User: Which surface of Ribonuclease HI, an enzyme that cuts the RNA in RNA–DNA hybrids, is this nanobody to cover?

Target: MKIVINFDGGCKNNPGPAAFAFKISFKEEFFTGGGFFKNSTNNRAEWSGLLYALREVQNRFTLKDLEIEIYSDSELVVKQLKRIYRVKDLELKKIFNEVNEILSQVKSFKIEHIPREENKECHKLVEEIFKREGF

Starting nanobody: QVQLQESGGGLVQAGGSLRLSCKASGIIFRSYVMTWYRQAPGKERELVALIYAPGVWLTVDSVKGRFTISRDNVQNTVYLEMNNLKPEDTAVYYCNADNKARGLNYWGQGTQVTVSS

A model of the two together, with the target as the first chain:
């Protein structure tokens, strides 16, 4: 079964107030979600978008049957996930380890960088979350 | 004993608003993922929204922008704010508490929401 994940995150002042969003698409349906942190970073927020999307996929589906496509408009996150860049931040290492543990259980996955204009819905959700929190 | 008590359902006209509450007792509330499900007559129970922690949540497409889930870990209560209600939102709404690490899952009895045109 094919699952598509889009995600994004942003941070005011970096570090500072941060929000993340994700979209999980399957069989012509989709779920969206997100979150807010009072004090975080851009990188941690973006990774949180992926983490919570994968947690929800794990909760709803049998991982071994899934083919997951993951799209990000952040070259940094894509290169970190492909292990081209090292993850040194301790908080980010925890997220990275859980993401990789979940992905190790799926049938197959791919991770691709996409242009920003192809990730508009996640950008909109991040903005809506900041507005809701008064930023 | 674990209890999940839903409230706030009722009859409302299309375009109206309702706020559902679910008060939990007998659990360490903050360690549970709280979820709202709904079931319309003749249909299977479906996910509406869930909340992992204050500020970390998910909603399904059909309620995006209209429903907001929140939780109060002091009052041990999860809420569903429902705005711009449509007749297709008519269902029994169920509260669920899930702790996957401990293999624990609990359901409330449900509250009826009826949206008239």
């Amino acid at each position: 079964m094919k699952i598509v994940i889009n995600f994004d995150g942003g941070c005011k002042n970096n570090p500072g107030p941060a929000a993340f969003a994700f979209k999980i698409s399957f069989k012509e349906e989709f779920f969206t979600g997100g979150g807010f942190f009072k004090n975080s970073t851009n990188n941690r927020a973006e990774w949180s978008g992926l983490l919570y999307a994968l947690r929800e996929v794990q909760n709803r589906f049998t991982l071994k049957d899934l083919e997951i496509e993951i799209y990000s408009d952040s070259e940094l996150v894509v290169k970190q996930l492909k292990r081209i860049y090292r993850v040194k931040d301790l908080e980010l290492k925890k997220i990275f380890n859980e993401v990789n543990e979940i992905l190790s259980q799926v049938k197959s996955f791919k991770i691709e960088h996409i242009p920003r204009e192809e990730n508009k819905e996640c950008h909109k959700l991040v903005e809506e979350i900041f507005k809701r929190e008064g930023f | 004993q674990v209890q999940l008590q839903e409230s706030g359902g009722g009859l409302v006209q299309a375009g109206g608003s309702l706020r559902l509450s679910c008060k939990a007792s007998g659990i360490i509330f903050r360690s549970y993922v709280m979820t709202w499900y709904r079931q319309a007559p003749g249909k299977e129970r479906e996910l509406v929204a869930l909340i992992y922690a204050p500020g970390v949540w998910l909603t399904v497409d059909s309620v995006k922008g209209r429903f907001t889930i929140s939780r109060d870990n002091v009052q041990n209560t999860v809420y569903l704010e429902m705005n711009n209600l449509k007749p297709e939102d008519t269902a029994v709404y169920y509260c669920n508490a899930d702790n996957k690490a401990r293999g624990l899952n609990y359901w409330g009895q449900g509250t009826q929401v009826t949206v008239s045109s």

Expert: The site is a stretch of β-sheet and the helices flanking it. All structures and binding effects here are computed predictions, and none is a measurement. Numbering runs sequentially along each chain.

User: What does L50Q+V56M do in the binder's CDR2?

Expert: The start has no reliable pose, so neither old residue has known contacts. The mutant is inferior by the score. It also lacks a pose, leaving the decline unexplained.

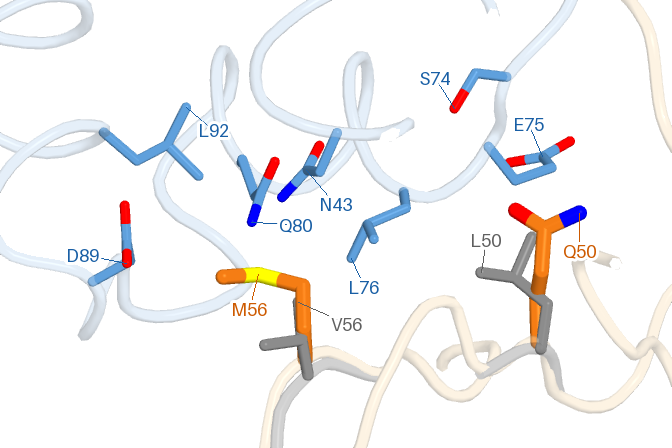
L50Q+V56M near target E75, L76 and Q80, with old side chains gray (overlaid on the new pose), new ones orange and target residues blue. The close-ups each come from a single predicted structure, whose polar contacts are dashed; the text goes by what most predictions agree on, which may be fewer bonds.

User: And V56L+L58Y, again at CDR2 positions without known partners?

Expert: This pair is predicted to weaken binding. Both side chains grow, but no dependable pose emerges to show why that matters.

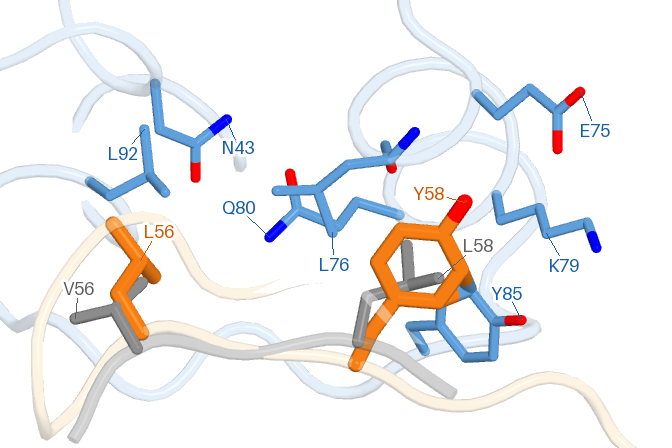
V56L+L58Y near target L76, K79 and Y85, with the old binder overlaid on the new pose.

User: What about S31L+D98N, in CDR1 and CDR3?

Expert: Neither old residue has an established contact. The pair is predicted to be tolerated, with no real change. Docking stays uncertain, and the start remains the working design.

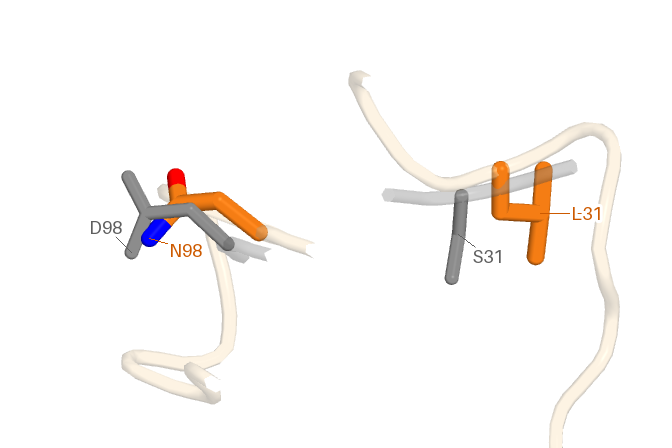
S31L+D98N, with no target residue close enough to draw.

User: What happens with A53G+W57F, at two more CDR2 positions with no defined contacts?

Expert: It is predicted to strengthen binding greatly and becomes the working design. A reliable pose appears, with binder F57 lying against target G33, G34 and I129 and forming a backbone hydrogen bond with G34. Glycines have no side chain, so they plausibly leave a flat bed for the ring. Binder G53 makes no lasting contact but may help the loop turn. Neither replacement can be credited alone.

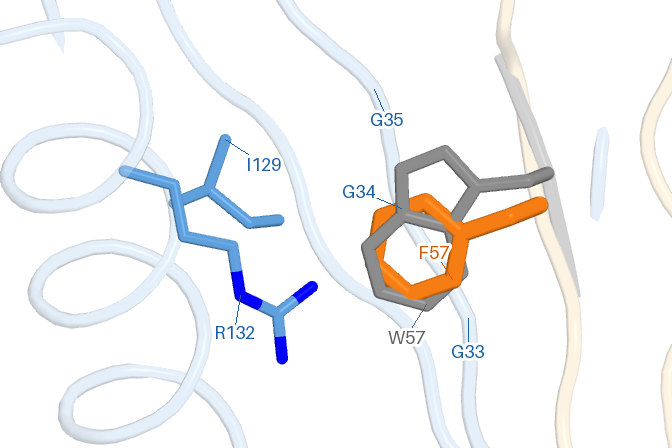
W57F beside target G33, G34 and I129.

User: Binder V56 now rests on target F20 and Y52, and F57 on the glycines and I129. How does V56D+F57W fare?

Expert: It is computed to be highly unfavorable. The pose is no longer reliable. Burying aspartate against aromatic rings is probably costly, and the returning tryptophan may contribute.

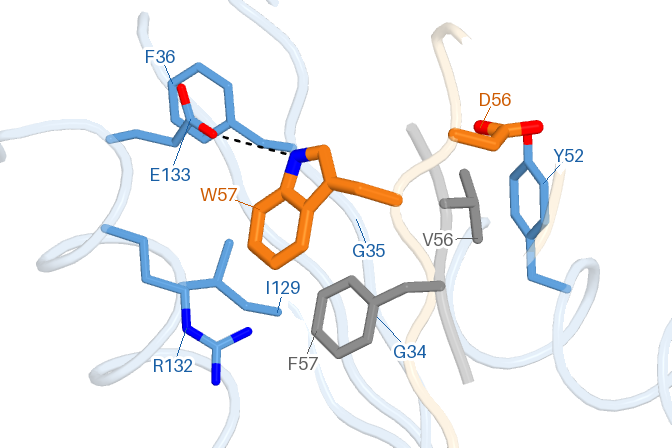
V56D+F57W near target G34, Y52 and I129.

User: Binder I28, in CDR1, and D98 have no consistent target contact. What of I28T+D98N?

Expert: The score is essentially level, so the working design stays. The new residues also make no lasting contact, which probably explains the indifference.

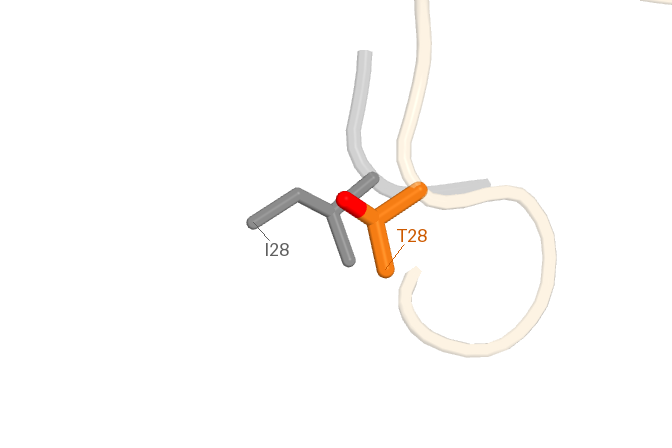
I28T, with no target residue close enough to draw.

User: In CDR2, L50 grazes target E56 and R60, while T59 shares a backbone hydrogen bond with target T32. What does L50I+T59A do?

Expert: The pair is predicted to be severely damaging. The docking becomes uncertain. Alanine keeps the backbone groups but favors strands less than threonine, and isoleucine's branching may fit poorly. Either could be responsible.

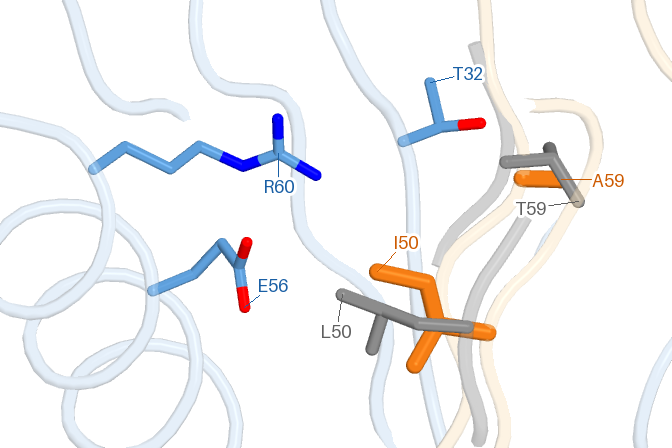
L50I+T59A near target T32, E56 and R60.

User: And L50F+F57Y, changing that lightly touching leucine and the ring over the glycines?

Expert: This mutant is far inferior by the score. No credible pose remains. Added bulk at 50 or a hydroxyl at 57 might disturb the fit.

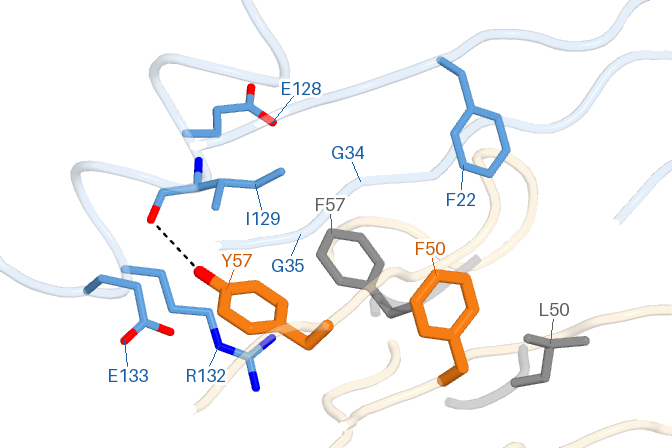
L50F+F57Y near target F22, G34 and I129.

User: Binder P54, in CDR2, just brushes target Y52, and D98 has no steady partner. What about P54N+D98N?

Expert: The pair is predicted to be highly advantageous and joins the working design. Binder N54 hydrogen-bonds to target Y52, while N98 still has no steady partner. Elsewhere, binder L50 and Y52 settle against target E56, and binder D61 against target E29. Asparagine's amide and freer backbone may seat the loop better. That suggests P54N matters more, though it is not tested alone.

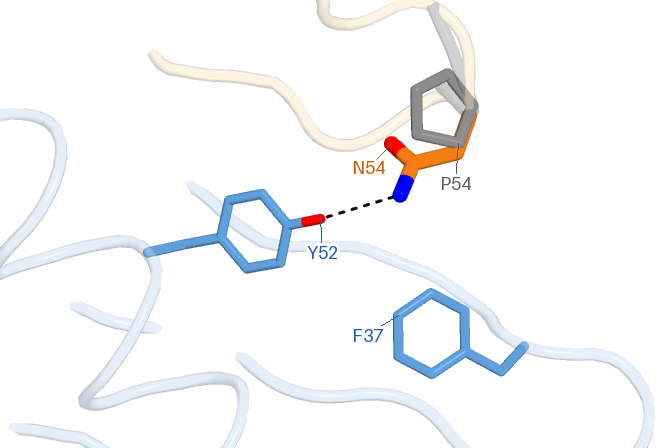
P54N beside target F37 and Y52.

User: In CDR2, the binder's own Y52 contacts target Y52 and hydrogen-bonds to target E56, while L58 nestles against target F22, F31 and E56. How does Y52W+L58N do?

Expert: It is predicted to weaken binding sharply. The pose turns unreliable. Tryptophan lacks tyrosine's hydroxyl, and polar asparagine probably suits the two phenylalanines poorly.

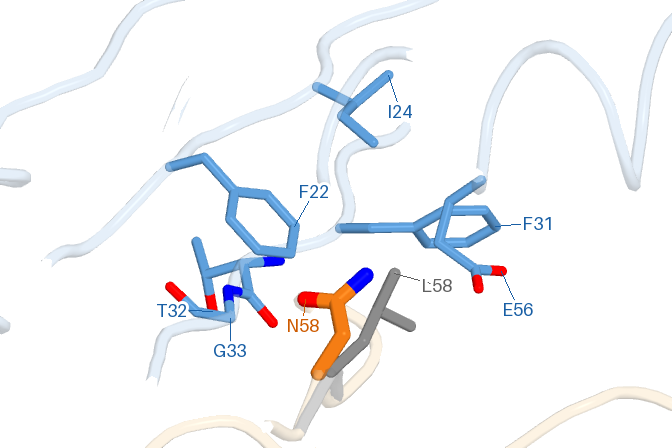
L58N near target F22, F31 and E56, overlaid on the earlier pose.

User: Binder G55, in CDR2, lightly touches target G34, which F57 also covers. What follows from G55Y+F57T?

Expert: The result is computed to be very unfavorable. There is no trustworthy pose. Tyrosine may crowd the turn, while threonine probably cannot cover the glycines as a ring does.

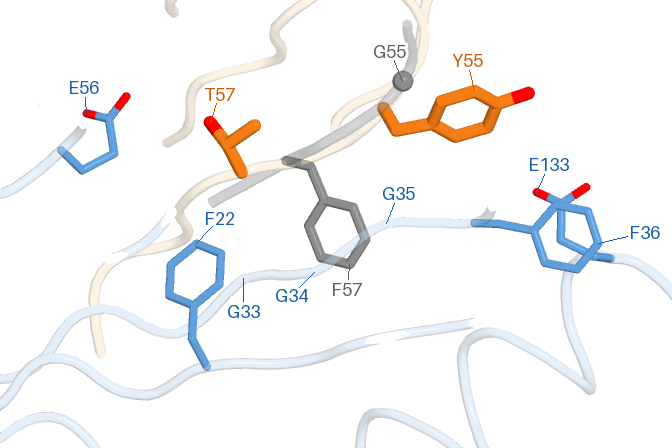
G55Y+F57T near target G33, G34 and G35, overlaid on the earlier pose.

User: Binder Y52 hydrogen-bonds to target E56, and K100, in CDR3, to target N59. What about Y52L+K100L?

Expert: Predicted binding weakens greatly. The complex loses its defined arrangement. Leucine side chains can make neither hydrogen bond, a likely cause, though the two losses cannot be separated.

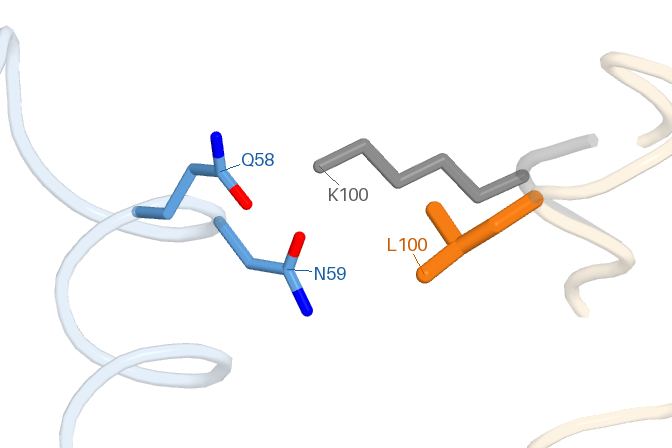
K100L near target Q58 and N59, overlaid on the earlier pose.

User: And V56Q+L58F, where binder V56 meets target F20 and Y52, and L58 meets F22, F31 and E56?

Expert: By the score, it is much inferior. Again the docking is uncertain. Glutamine brings polarity to an aromatic patch, and phenylalanine may be too bulky for leucine's place.

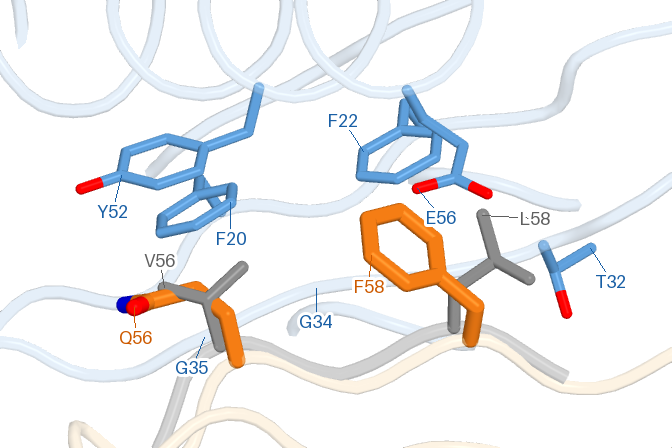
V56Q+L58F near target F20, F22 and Y52.

User: Binder N54 hydrogen-bonds to target Y52, and F57 covers the glycines and I129. What does N54P+F57W do?

Expert: It is predicted to be strongly damaging. The pose survives, and W57 keeps the old contacts, reaches target L125 and R132, and adds a hydrogen bond to the G34 backbone. However, P54 only grazes target Y52, binder L50 and Y52 stop packing against target E56, and binder D61 stops packing against E29. Those losses apparently outweigh the larger ring's gains.

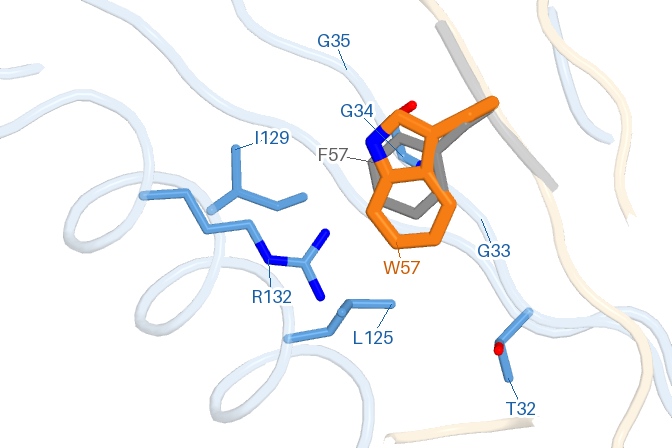
F57W beside target G34, L125, I129 and R132.

User: Binder F57 and T59 make backbone hydrogen bonds to target G34 and T32. How about F57Y+T59A?

Expert: This is computed to be markedly unfavorable. Both bonds persist and Y57 touches the same residues as F57, although binder D61 loses its packing against target E29. The contacts do not explain so large a drop.

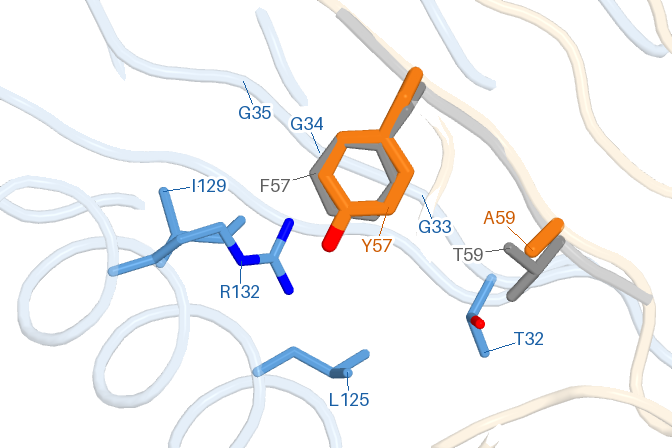
F57Y+T59A near target T32, G34 and I129.

User: And V56I+F57W, enlarging the residue on target F20 and Y52 and the ring on the glycines?

Expert: The mutant is predicted to weaken binding substantially. Binder I56 additionally reaches target F37, while W57 adds L125 and another hydrogen bond to the G34 backbone. Yet the same packing against target E56 and E29 disappears as with N54P+F57W, here with N54 intact. The shared tryptophan may shift the binder, so local gains cost contacts elsewhere.

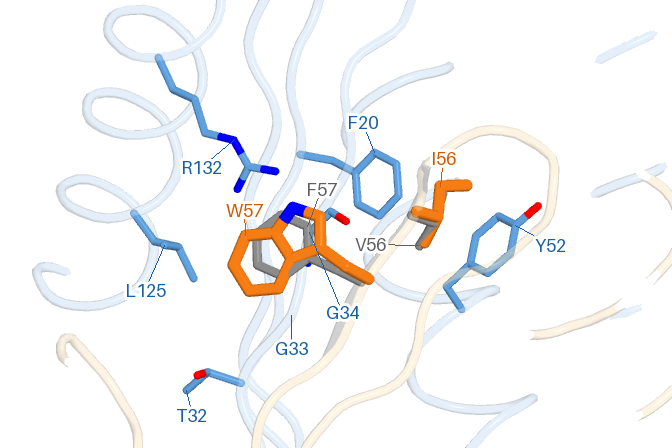
V56I+F57W near target F20, G34, Y52 and L125.

User: Which design is best overall?

Expert: The one carrying A53G+P54N+W57F+D98N, which is far superior to the start by the score and has a confidently modelled interface.

Final nanobody: QVQLQESGGGLVQAGGSLRLSCKASGIIFRSYVMTWYRQAPGKERELVALIYGNGVFLTVDSVKGRFTISRDNVQNTVYLEMNNLKPEDTAVYYCNANNKARGLNYWGQGTQVTVSS

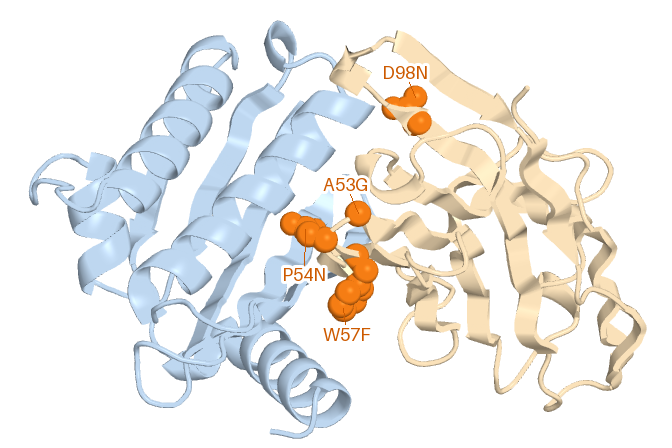
The whole final complex, with the target pale blue, the binder pale orange and side chains that differ from the start as orange spheres.

User: What does this target want from a binder?

Expert: The predictions favor strand-to-strand pairing, with the backbones of binder F57, T59 and D61 bonded to target G34, T32 and F30. Around it they favor closely fitted hydrophobic side chains: phenylalanine at 57 over the glycines, valine at 56 against target F20 and Y52, and leucine at 58 against F22 and F31. Binder L50 rests on target E56, and framework L47 and V60 add to the cover of F31.

Polar partners complete the modelled interface: binder Y52 for target E56, N54 for target Y52, K100 for N59, and framework K64 in a salt bridge with E121.

The predictions argue against polar residues at 56 or 58, extra bulk at 55 through 58, proline at 54, and replacing L50, Y52, T59 or K100. Each warning rests on paired replacements, so individual blame is uncertain. Even so, the modelled fit of the whole strand appears to matter more than extra contacts at any one position.